Scientist: How does a nanobody grip a site made mostly of small and branched hydrophobic side chains, with only a few polar groups to hold? The target is a secreted protein from Streptomycetaceae, possibly just one domain of it.

Target sequence: MATAAAAWATVLVRRHLIHAMVPLPTGQWLVQHKPNGPVQLLEGPAAILNLTASIQRQLRTARPDSR

Starting nanobody: QLQLVESGGGLVQAGGSMRLSCAASGSISNYAMGWHRQAPGKQRELVAAILDESTTYDDSVKGRFTISRDNTKNTVYLQMNSLKVEDTAVYYCARYTGDPDSPGGYWGQGTQVTVSS

Here is the predicted structure of the unmutated complex.
Amino acid sequence: MATAAAAWATVLVRRHLIHAMVPLPTGQWLVQHKPNGPVQLLEGPAAILNLTASIQRQLRTARPDSR
Amino acid sequence: QLQLVESGGGLVQAGGSMRLSCAASGSISNYAMGWHRQAPGKQRELVAAILDESTTYDDSVKGRFTISRDNTKNTVYLQMNSLKVEDTAVYYCARYTGDPDSPGGYWGQGTQVTVSS
């Protein structure tokens, strides 16, 4: 769970879909979607996976690419 | 290794104010910083965190506490207003790794805050 969340967090930041994702020792995450934007607090690895799925769904809806 | 030293804690009456400081032995620039607290018999919990100039707070302290930082002094602050008895805890400063694979970080030894009614 935590390893998958860390892998997806890396992808989201590398692809510039999210500006920053910082894991806390408490299992929570700081998520900043845009530079100097608001920081969102997510409670655990499952929230990161849900965020990832939501972004992927949005990308497919906004880009109905047949590739 | 990086050392973090909290100061400014003590005894305060409910409704009062207190300012905590966290001095780092090295640079805190480009790192997310936070304050956590631990009441007796409870787990350590997030109070506030700061990433760049953007802040987030636990709901229990929102509107009463303010986290800030001075990168030139390698120092993080927590201004605590309208203090309540339930804010009584040991307060810890943290510098997070920023590495998704490594959720650890550096912690201070803590400073006691006691709020009396």

Numbering runs sequentially along each chain, not by an antibody scheme.

Colleague: The structures and binding changes all come from computer prediction, not from lab measurement. Each design mutates the binder and is compared with the best design so far.

Scientist: Does G98→E, in CDR3, favour binding or disfavour it?

Colleague: It is predicted to disfavour it. Glycine only grazes target V22, and glutamate merely brushes target M21 and V22. It probably brings a charge near hydrophobic side chains with nothing to pair with.

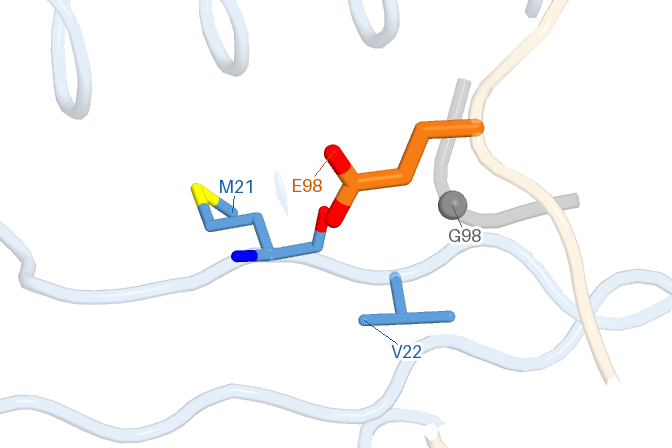
G98→E beside target M21 and V22, with the old side chain gray, the new one orange and target residues blue. The close-ups each come from a single predicted structure, whose polar contacts are dashed; some don't hold up in repeat predictions, and the text doesn't count them.

Scientist: Where does T56→V, in CDR2, stand against the best design so far?

Colleague: About level in the prediction, so it isn't kept. Swapping a hydroxyl for a methyl moves the contact from target V39 to L41, and binder D52 gains a hydrogen bond to target Q32, without a net benefit.

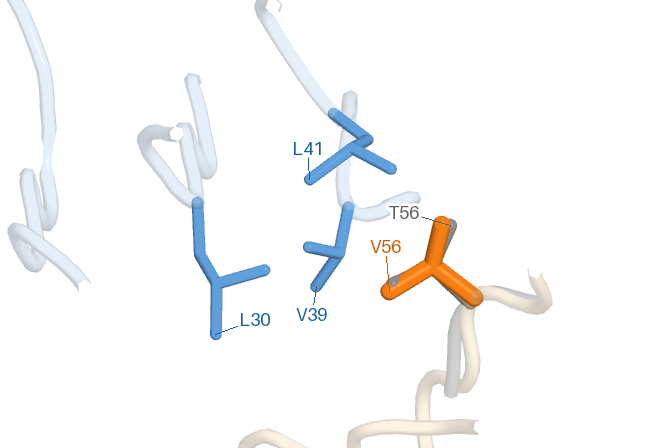
T56→V with target L30, V39 and L41.

Scientist: Before I order S54→L, also in CDR2, does it hurt binding?

Colleague: Yes, predicted binding suffers badly. Serine hydrogen-bonds to target Q32 and the backbone of G37, and rests against V39. Leucine's side chain cannot make such bonds, which may matter, but this design has no reliable placement to inspect.

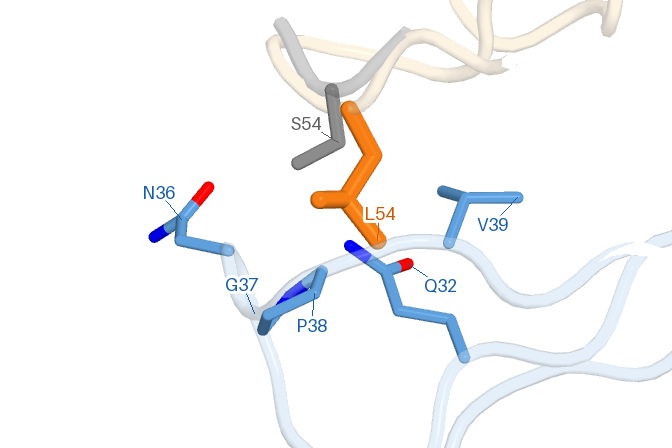
S54→L laid onto the earlier design's pose, with target Q32 and N36 to V39.

Scientist: Does Y96→H, in CDR3, help or hinder?

Colleague: It is predicted to hinder greatly. Tyrosine lies against target L24 and P25, whereas histidine keeps only L24, and binder P100 loses target A6. The smaller, more polar ring seems to cover this hydrophobic patch poorly.

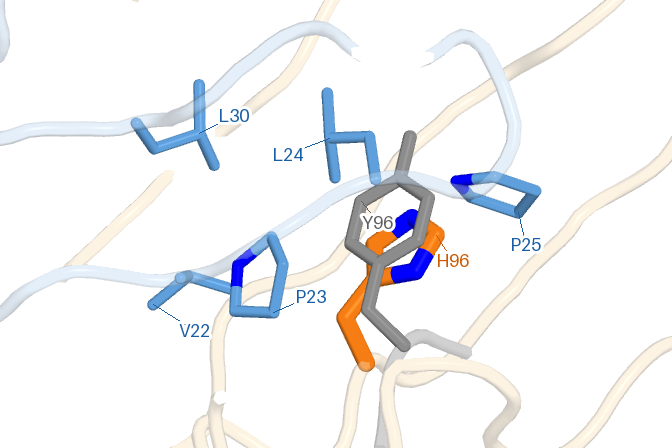
Y96→H with target V22 to P25 and L30.

Scientist: And where does Y96→I stand?

Colleague: Far behind in predicted binding, with no trustworthy pose. Hydrophobicity alone apparently cannot replace tyrosine's broad ring over target L24 and P25.

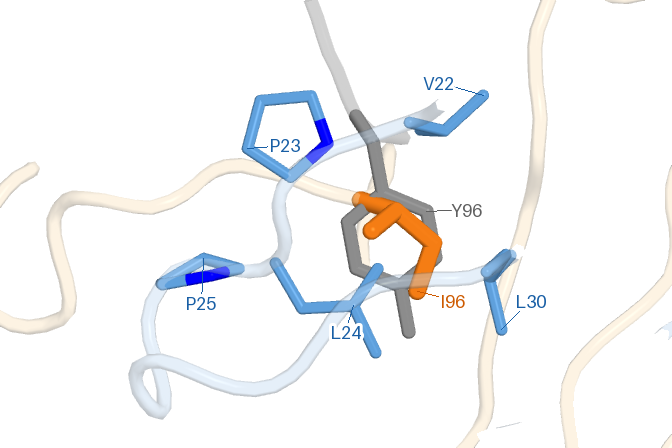
Y96→I laid onto the earlier design's pose, with target V22 to P25 and L30.

Scientist: Would L51→R, in CDR2, cost me binding?

Colleague: Yes, a large loss is predicted. Leucine nestles against target V22, Q32 and V39. The arginine design cannot be placed with confidence, but burying a charge between two valines is a plausible problem.

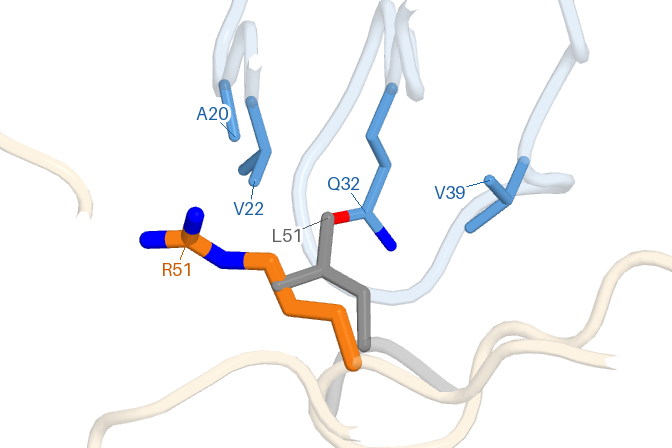
L51→R laid onto the earlier design's pose, with target A20, V22, Q32 and V39.

Scientist: Do L51→M and S54→K together favour binding or disfavour it?

Colleague: Neither, the prediction suggests, so the starting design stays. Methionine keeps target Q32 and V39 and trades V22 for L30. Lysine gives up serine's hydrogen bonds and lies along target N36 and G37. Those bonds thus seem dispensable in this pairing, though the two effects can't be separated.

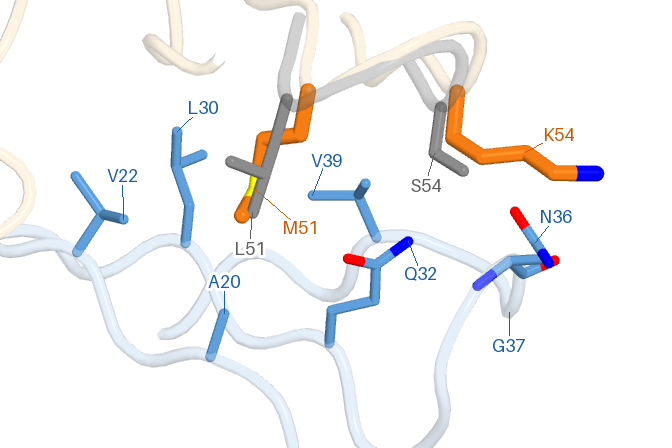
L51→M and S54→K with target residues including V22, L30, Q32, N36, G37 and V39.

Scientist: How does D101→M, in CDR3, compare with the best design so far?

Colleague: It is predicted to be ahead, and is carried forward. Aspartate hardly reaches target A6, while methionine settles against it, although binder P100 loses its own contact there. An uncharged, hydrophobic side chain probably suits this alanine-rich helix better.

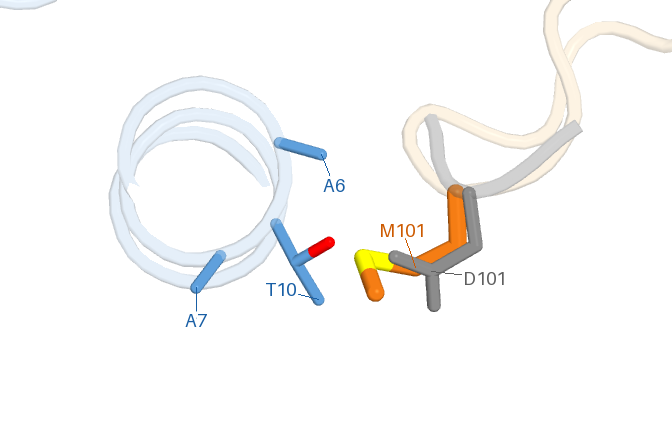
D101→M with target A6, A7 and T10.

Scientist: Is there any harm in P103→V, in the same loop?

Colleague: No, it's computed to be essentially neutral, and proline stays. Valine keeps the contact with target P23 and adds P25, so an extra contact need not mean a gain.

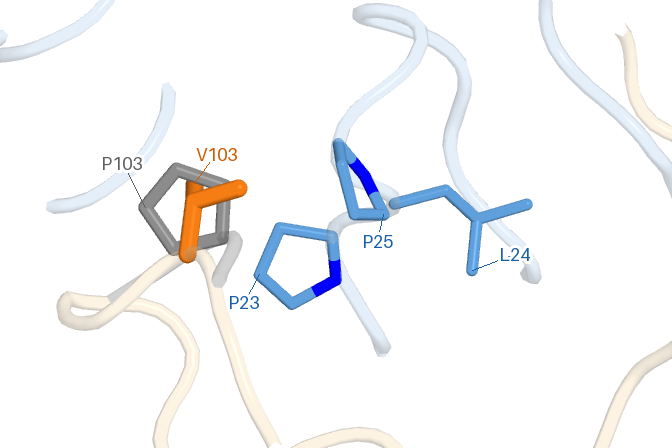
P103→V with target P23, L24 and P25.

Scientist: Does T56→V with M101→F work for binding or against it?

Colleague: For it, by prediction, and both are kept. Valine touches target V39 as threonine does. Phenylalanine extends methionine's contact with target A6 to A7, and binder P100 regains A6. T56→V alone is neutral in the starting design, which hints at the ring, but this pair doesn't isolate it.

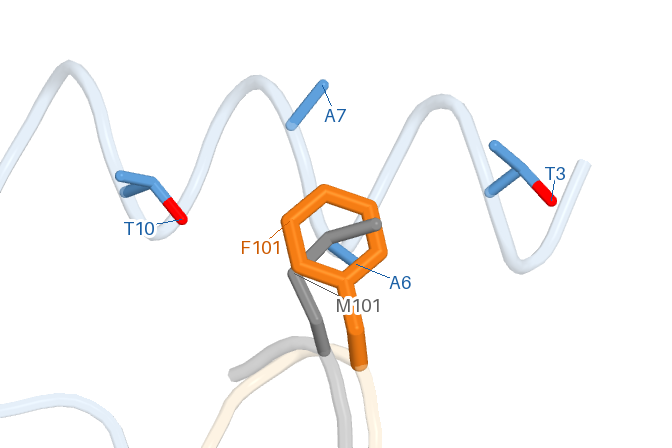
M101→F with target T3, A6, A7 and T10.

Scientist: Where does F101→I then stand?

Colleague: Behind in predicted binding, so phenylalanine stays. Isoleucine holds target A6 but loses A7, which supports the idea that a broad ring spans more of the helix.

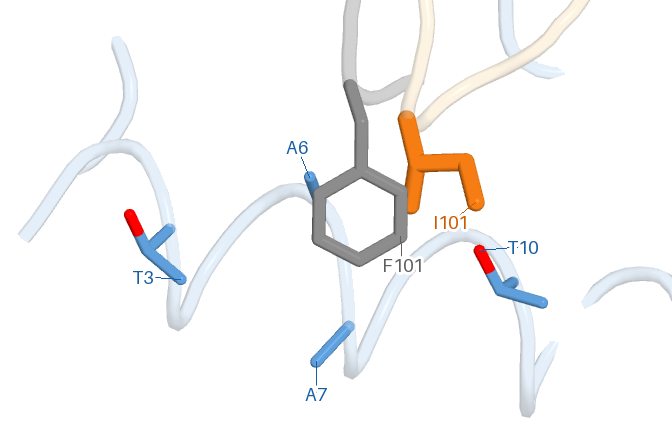
F101→I with target T3, A6, A7 and T10.

Scientist: Before G105→A, in CDR3, goes on the order sheet, does it hurt?

Colleague: No, it's predicted to help, and it is carried forward. Glycine has no lasting target contact, alanine just brushes target P25, and binder P100 loses target W29. These contacts don't explain the gain; alanine might steady the loop.

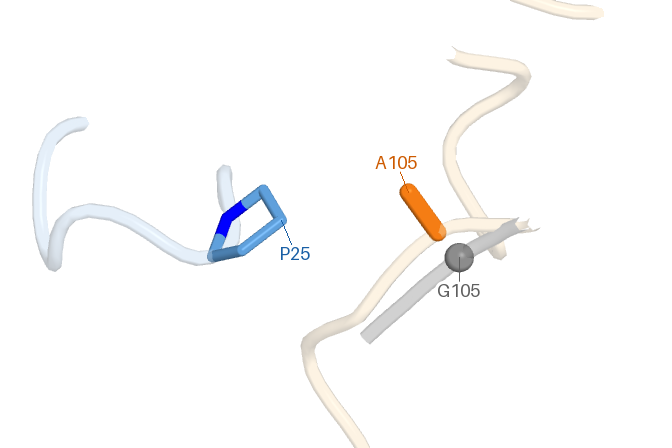
G105→A with target P25.

Scientist: Does E53→G, in CDR2, favour binding or disfavour it?

Colleague: Neither, as modelled, so glutamate stays. Neither residue makes a consistent contact with the target.

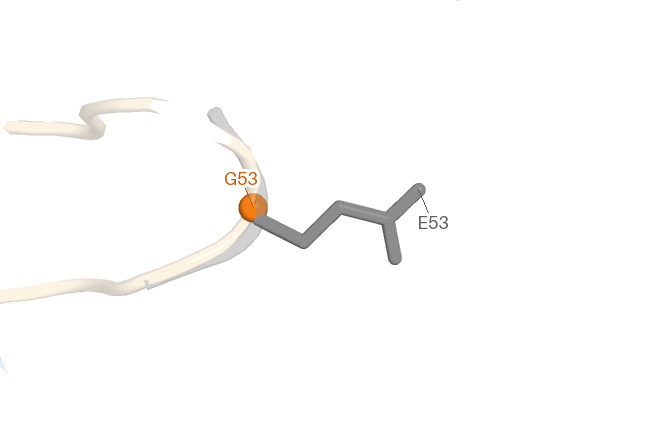
E53→G, with no target residue close enough to draw.

Scientist: Where does A32→P, in CDR1, fall relative to the best design so far?

Colleague: Level in the prediction, and it isn't adopted. Both residues sit against target V22. Binder S54 recovers a hydrogen bond to target Q32, absent from the best design so far, but loses its contact with V39.

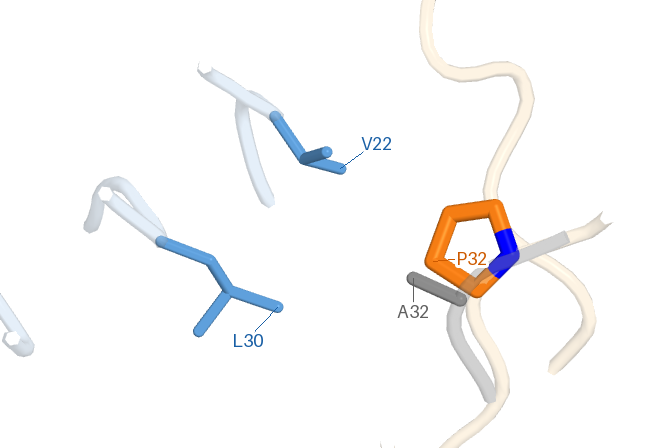
A32→P with target V22 and L30.

Scientist: Would ordering A49→I with S54→Y, both in CDR2, set binding back?

Colleague: Yes, the predicted loss is large. Isoleucine keeps alanine's contact with target L30 and adds L24. Tyrosine spreads over target N36 to V39, hydrogen-bonding to the backbone of N36 instead of G37. Binder L51 gains target L30, while binder L46 loses target Q28. The added contacts don't explain the drop. Crowding is possible, but neither mutation can be blamed alone.

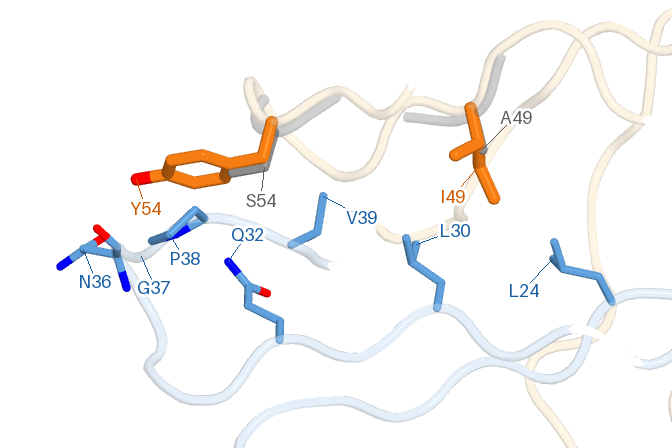
A49→I and S54→Y with target L24, L30, Q32 and N36 to V39.

Scientist: Does G98→M, in CDR3, strengthen binding or weaken it?

Colleague: Predicted binding hardly changes, so glycine stays. Glycine skims target V22 and P23, whereas methionine rests against V22, and binder P100 regains target W29. There seems to be room here, so glutamate's trouble is more likely charge than size.

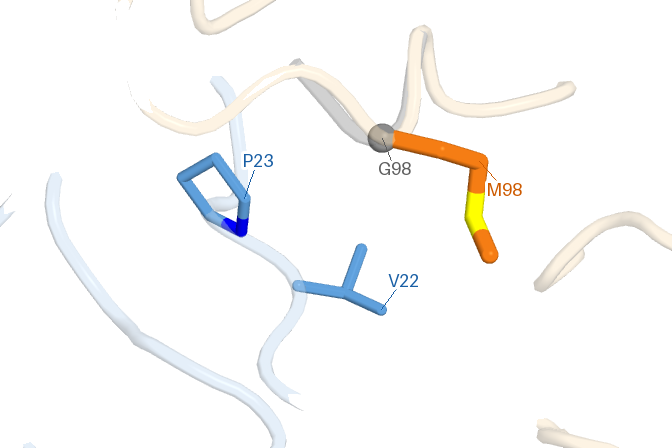
G98→M with target V22 and P23.

Scientist: Which design is best overall?

Colleague: The one carrying T56→V, D101→F and G105→A. It is predicted to bind far better than the start, with a confidently modelled interface.

Final sequence: QLQLVESGGGLVQAGGSMRLSCAASGSISNYAMGWHRQAPGKQRELVAAILDESTVYDDSVKGRFTISRDNTKNTVYLQMNSLKVEDTAVYYCARYTGDPFSPGAYWGQGTQVTVSS

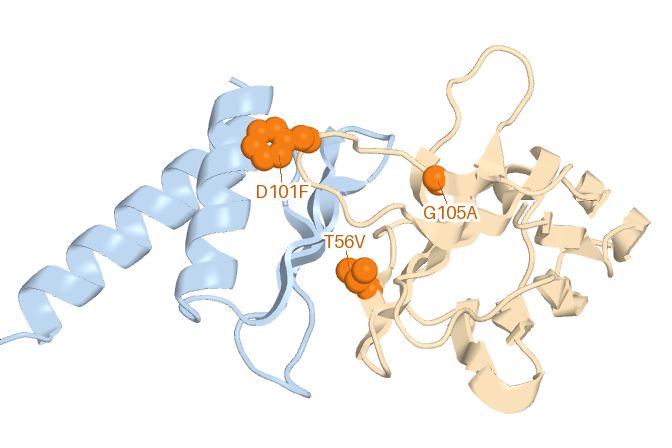
The final complex, with the target pale blue, the binder pale orange and the side chains that differ from the start as orange spheres.

Scientist: So what does this target want from a binder?

Colleague: The predictions favour a broad, mostly hydrophobic face. In CDR3 they prefer tyrosine at 96, over target L24 and P25, and a large hydrophobic residue at 101, with phenylalanine reaching target A6 and A7. Alanine is preferred to glycine at 105. In CDR2 they favour a hydrophobic residue at 51, against target Q32 and V39, and serine at 54 beside the target's G37 loop, though lysine there is tolerated alongside binder M51. Threonine or valine serves at 56.

Binder A32, A49, P100 and P103 add contacts with target V22, L30, A6 and P23 respectively. Framework L46 and W107 also meet the target, but are untested.

The predictions disfavour arginine at binder position 51, acidic residues at 98 and 101, histidine or isoleucine at 96, leucine at 54, and enlarging 49 and 54 together.